# Designing a minibinder against a DUF2187 protein

The target was a DUF2187 domain-containing protein from Paucilactobacillus.

Target sequence: MNNGNDNEEEVEEKFKIGDTLTCKKFGSLEHDFTGEIEKVYENSVLVNITEFDDEDQMAVSELNKRAIVRKSEIEIIE

Starting binder: QSEEELEEKIKELAKEIARKTGYNSAALVEQIFEAVDDPKEREEIASELAGESKTKNYVYRFLIARKSGDLKEALKYGKKLIKLLQ

Structure prediction before any mutation:
Amino acid sequence: MNNGNDNEEEVEEKFKIGDTLTCKKFGSLEHDFTGEIEKVYENSVLVNITEFDDEDQMAVSELNKRAIVRKSEIEIIE
Amino acid sequence: QSEEELEEKIKELAKEIARKTGYNSAALVEQIFEAVDDPKEREEIASELAGESKTKNYVYRFLIARKSGDLKEALKYGKKLIKLLQ
Repeated sequence: MNNGNDNEEEVEEKFKIGDTLTCKKFGSLEHDFTGEIEKVYENSVLVNITEFDDEDQMAVSELNKRAIVRKSEIEIIE
Repeated sequence: QSEEELEEKIKELAKEIARKTGYNSAALVEQIFEAVDDPKEREEIASELAGESKTKNYVYRFLIARKSGDLKEALKYGKKLIKLLQ
């Protein structure tokens, strides 16, 4: 029985600049990849890709090592 | 003047821009449209990707406008980009 004062329900922003995230494959990237958050927007994050599957080398080069990922497609790491 | 004429000019500009810059930014613009539904957020992201590079700014704005169907805006930035590259 906890609780508190839950006057409103807010999703606390979990994504902070500099955080490292594992991101699900998306768009031209055919494998999951790791990125470091460069910027957080309302519904997405811009990450700098730091680790990726060798099969995605060309795609990562075309993206200049950046990816735009929906917040809902990033798994929360505990 | 007509939509058909604008589309043809934009197509020619896109070919020339790709040849002159070698930039292949279309993949990232596709991601922006797939990941983000809000046009304002799309523009914020494009601004961040361009940083202080005028060339990149014009490339992203051209591609976003073209993908959005905003033919006048696409033509505007395509022309600015070609002039910048000369």

All structures and binding effects here were computed, not measured.

## Helix 2 and its flanking contacts

Step 1 changed the binder's Q to N at position 31 and V to T at position 36. Q31 had packed against target F26, L63 and A67 and hydrogen-bonded to the I68 backbone, while V36 had only grazed the target. Predicted affinity was higher, making this the parent for further substitutions. N31 kept the hydrogen bond and packed against target F26 and I68, so the shorter amide may have fitted more neatly, though T36 could also have contributed.

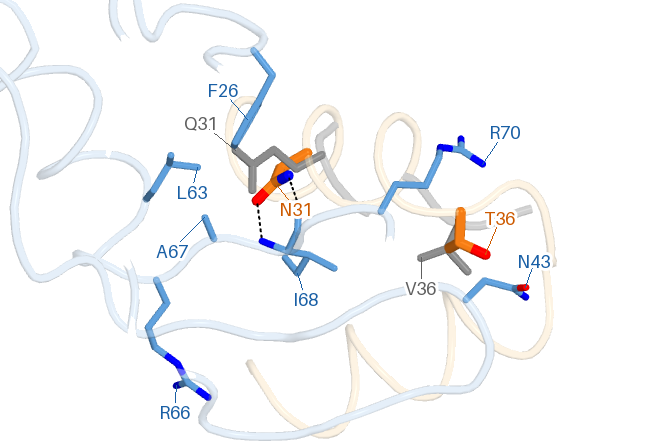
Q to N at position 31 and V to T at position 36, with old side chains gray, new ones orange, and target residues including F26, I68 and R70 blue. The close-ups each come from a single predicted structure, whose polar contacts are dashed; the text follows the consensus of the predictions, so the two can differ.

Step 2 tried K to E at position 11, away from the target, N to Q at position 31 and E to K at position 34. N31 and E34 had both touched target F26. Predicted binding was weaker. Q31 regained target L63 and A67, while K34 lost F26 but kept its backbone bond to R70. Undoing the shorter amide was one possible cause.

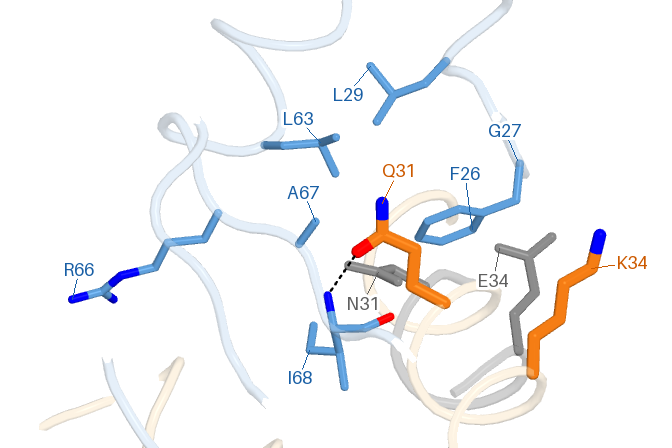
N to Q at position 31 and E to K at position 34, near target F26 and I68.

Step 3 paired E to R at position 34, beside target F26, with E to I at position 48, where helix 3 had formed a salt bridge to target K39. The pair was computed to be unfavorable. R34 gained a salt bridge to target E73, perhaps too little to offset the one that uncharged I48 gave up.

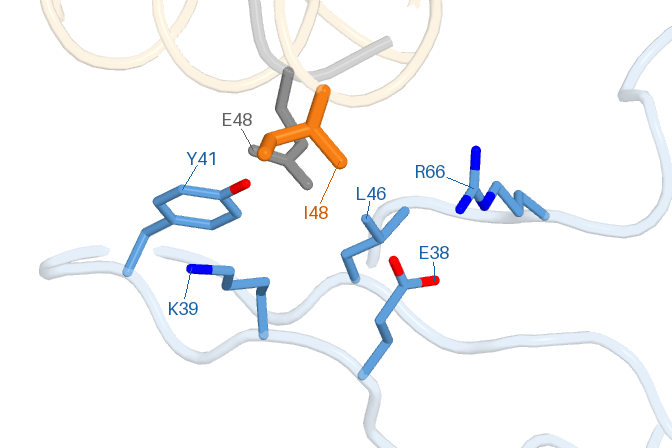
E to I at position 48, near target E38, K39 and R66.

Step 4 made L to Y at position 28, against target L63, and E to L at position 41. Binder E41 had hydrogen-bonded to the side chains and backbones of target N43 and S44. Predicted affinity was far lower. Y28 still touched L63, but the binder shifted, probably because leucine's side chain cannot accept those hydrogen bonds.

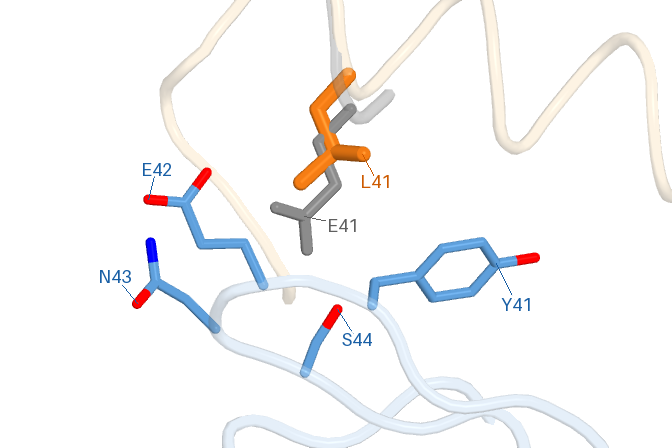
E to L at position 41, near target Y41, N43 and S44.

Step 5 combined N to Q at position 31, T to V at position 36 and D to E at position 37. N31 had rested on target I68, T36 had brushed R70, and D37 had formed a salt bridge with it. Predicted binding was much weaker. E37 made no lasting contact, suggesting that the bridge depended on length as well as charge, although step 1 was also undone.

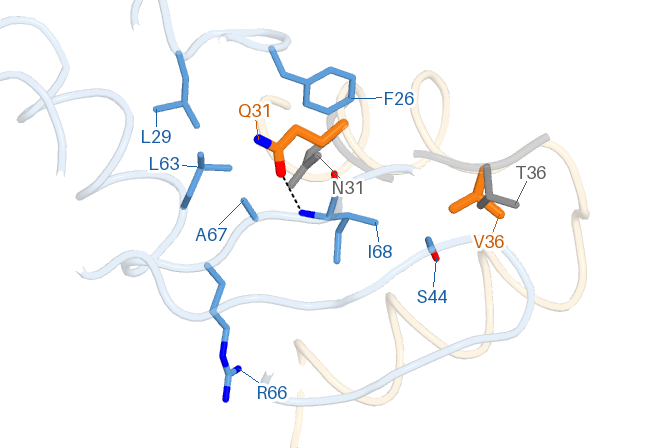
N to Q at position 31 and T to V at position 36, near target F26 and I68.

## The patch around target Y41 and I68

Step 6 introduced Y to G at position 23, L to Q at position 28 and I to L at position 45. Y23 had no steady partner, L28 had touched target L63, and I45 had lain against target Y41 and I68. The set was computed to be favorable and became the parent. Q28 and L45 kept those partners and binder I32 gained packing against I68, hinting at a snugger fit.

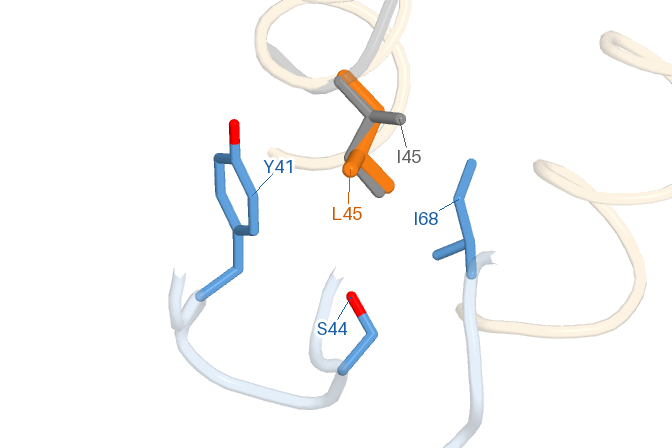
I to L at position 45, near target Y41 and I68.

Step 7 changed N to K at position 24, F to Q at position 33, E to N at position 41 and L to N at position 45. The first two sites had been marginal, whereas E41 had held target N43 and S44, and L45 had covered Y41 and I68. Predicted affinity was much lower, and no reliable complex emerged. Shortening the polar anchor while making its hydrophobic neighbor polar probably undermined both contacts.

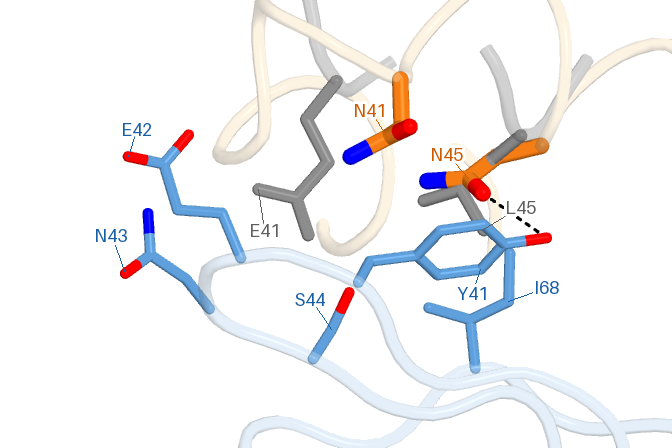
E to N at position 41 and L to N at position 45, near target Y41, N43 and I68.

Step 8 tried I to K at position 32, T to A at position 36 and L to I at position 49. I32 had packed against target I68, while the others had made glancing contacts. The result was computed to be strongly unfavorable, and the binder could not be placed confidently. A charge against hydrophobic I68 was the likeliest problem.

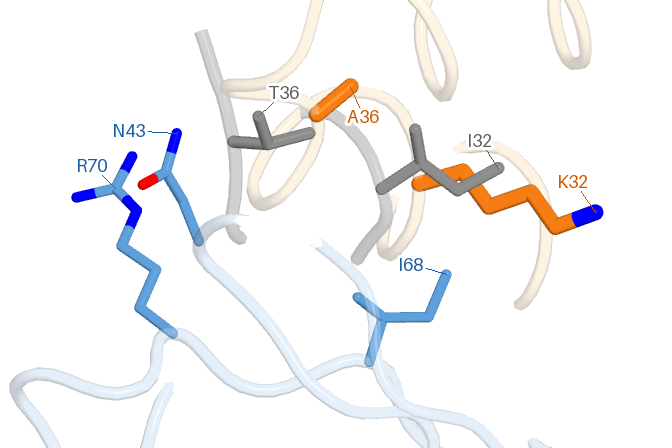
I to K at position 32 and T to A at position 36, near target I68 and R70.

Step 9 made N to G at position 24, which had skimmed target E62, and N to Q at position 31, which had touched target F26 and I68. Predicted binding was weaker. Q31 traded packing on I68 for L63, and binder Q28 gained a bond to the L63 backbone. Again, the shorter amide seemed the better fit.

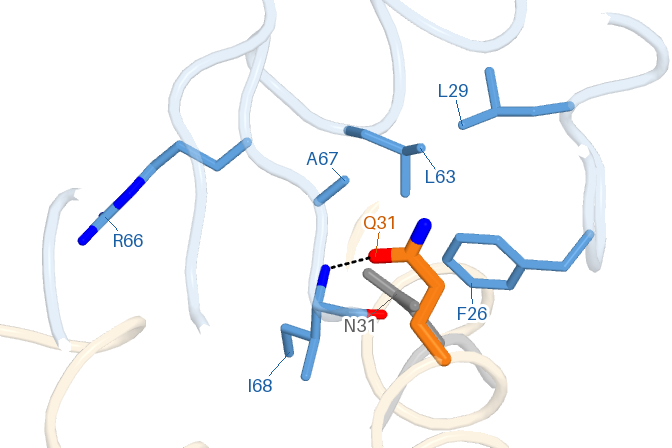
N to Q at position 31, near target F26, L63 and I68.

Step 10 combined A to G at position 35, T to E at position 36, D to S at position 38 and L to A at position 45. A35 and L45 had both contacted target I68, T36 had grazed N43, and D38 had sat near like-charged E42. Predicted affinity was far lower. The binder shifted, gaining backbone bonds to target N43 but losing its hydrogen bond and salt bridge to R70. Smaller residues may have left the hydrophobic patch underfilled.

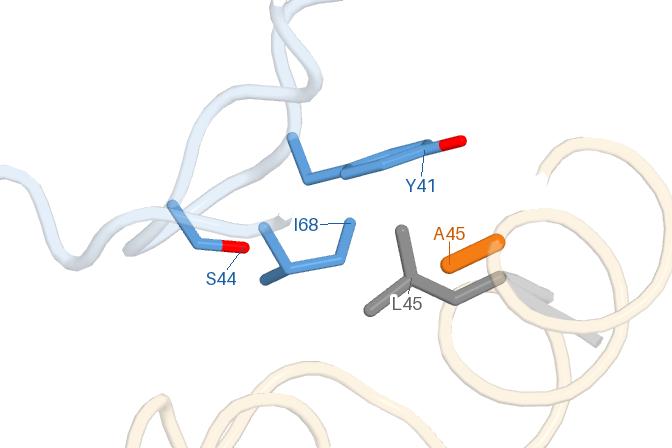
L to A at position 45, near target Y41 and I68.

Step 11 paired D to G at position 38, near target E42, with L to M at position 45, on target Y41 and I68. This was computed to be unfavorable. M45 kept both partners, but binder I32 lost I68 and binder E41 lost part of its hold. Those losses may have outweighed relief from charge repulsion and new hydrogen bonds elsewhere.

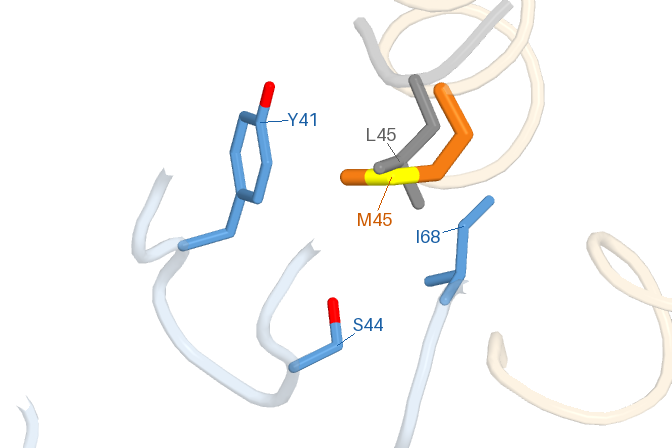
L to M at position 45, near target Y41 and I68.

Step 12 changed A to Y at position 35, E to Q at position 44 and L to I at position 49. A35 had sat against target I68, E44 against Y41, and L49 loosely near L46. Predicted binding was far weaker, with no dependable binding mode. Tyrosine was probably too large for alanine's space.

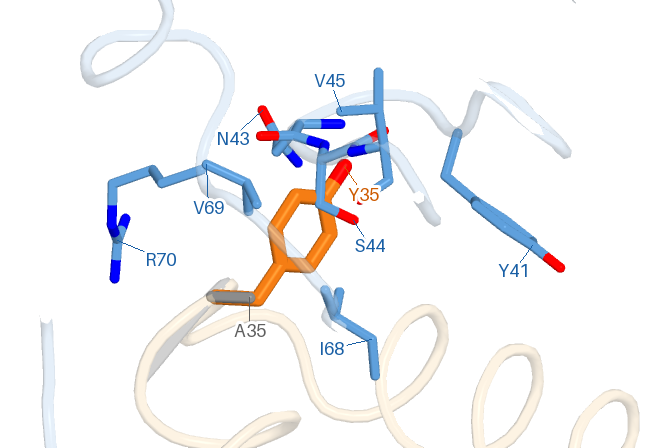
A to Y at position 35, with the variant laid onto the parent's pose, near target I68, V69 and R70.

## Helix 2 and the target's F26 loop

Step 13 tried N to F at position 31 and E to Q at position 41. N31 had hydrogen-bonded to target I68, and E41 to N43 and S44. Predicted affinity was lower. In a shifted pose, F31 packed against target F26, I68 and R70 without the hydrogen bond, and Q41 had no steady partner. The N43 and S44 site may need a carboxylate, though either substitution could have moved the binder.

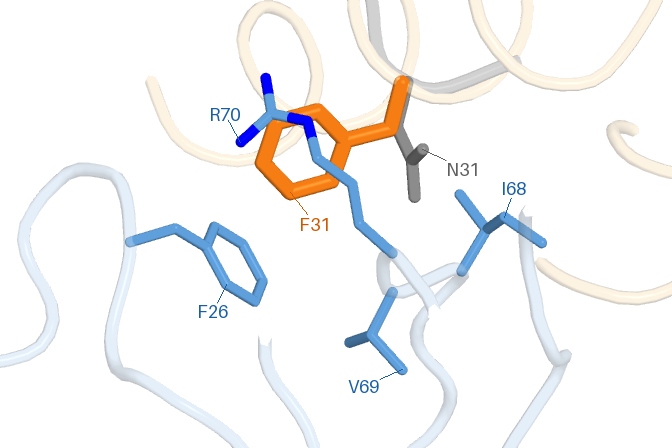
N to F at position 31, with the old binder laid onto the new pose, near target F26, I68 and R70.

Step 14 made N to W at position 31, T to W at position 36 and E to Q at position 48. N31 had touched target F26 and I68, T36 had brushed R70, and E48 had formed salt bridges with K39 and R66. The set was computed to be highly unfavorable and gave no trustworthy pose. Crowding and lost charge pairing were both plausible causes.

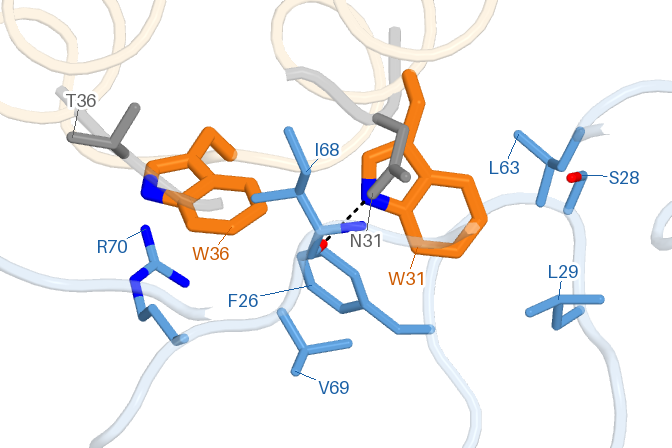
N to W at position 31 and T to W at position 36, near target F26, I68 and R70.

Step 15 combined A to V at position 27, E to K at position 34, L to I at position 45 and L to A at position 81. A27 had grazed target E62 and L63, E34's backbone had bonded to R70, L45 had covered Y41 and I68, and L81 had no steady contact. Predicted binding was stronger, and this became the parent. I45 kept its partners, K34 added packing against target F26, binder Q28 bonded to the L63 and R66 backbones, and binder N31 switched to target G27 and S28. This rearranged network may explain the gain, but no substitution was isolated.

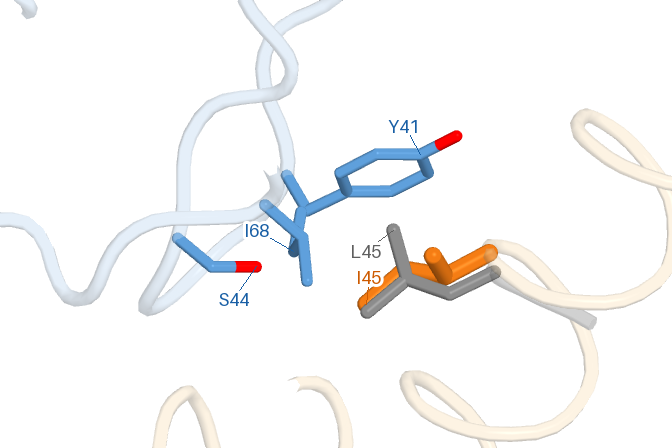
L to I at position 45, near target Y41 and I68.

Step 16 introduced N to Y at position 31, I to N at position 32, A to Y at position 35 and T to Q at position 36. N31 had bonded to target S28, A35 had nestled against F26 and I68, and the others had touched only lightly. Predicted affinity was much lower, and no convincing complex formed. As in step 12, tyrosine at position 35 probably crowded the interface.

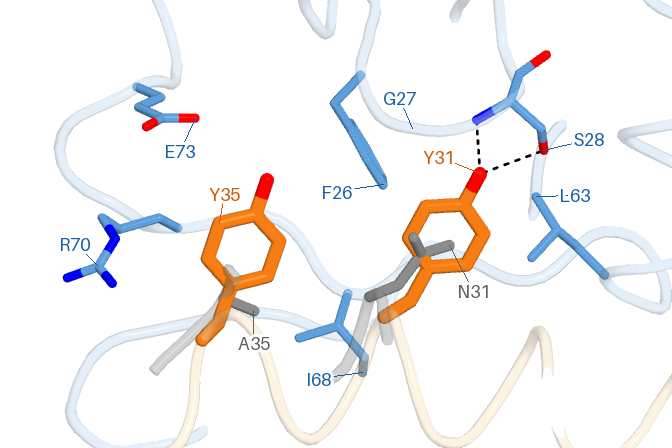
N to Y at position 31 and A to Y at position 35, near target F26, S28 and I68.

## The whole interface

The best design came from step 15, building on steps 1 and 6, and its predicted affinity was far higher than the starting binder's.

Final binder: QSEEELEEKIKELAKEIARKTGGNSAVQVENIFKATDDPKEREEIASELAGESKTKNYVYRFLIARKSGDLKEALKYGKKAIKLLQ

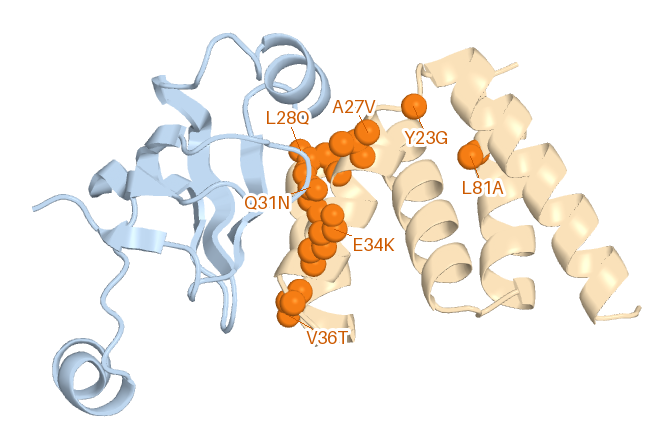
The final complex, with the target pale blue, the binder pale orange and side chains that differ from the start as orange spheres.

Since substitutions always came in groups, preferences at single positions remain inferences. The predictions favored a compact hydrophobic center over target F26, Y41 and I68, with alanine at binder position 35, isoleucine or leucine at 45, and a nonpolar residue at 32. Around it they favored specific polar partners: glutamate at 41 for target N43 and S44, aspartate at 37 for R70, glutamate at 48 for K39 and R66, and glutamine at 28 and asparagine at 31 for the target's backbone. They disfavored designs with aromatics at binder positions 31 or 35, polar residues at 32 or 45, or replacements for the acidic anchors at 37, 41 and 48.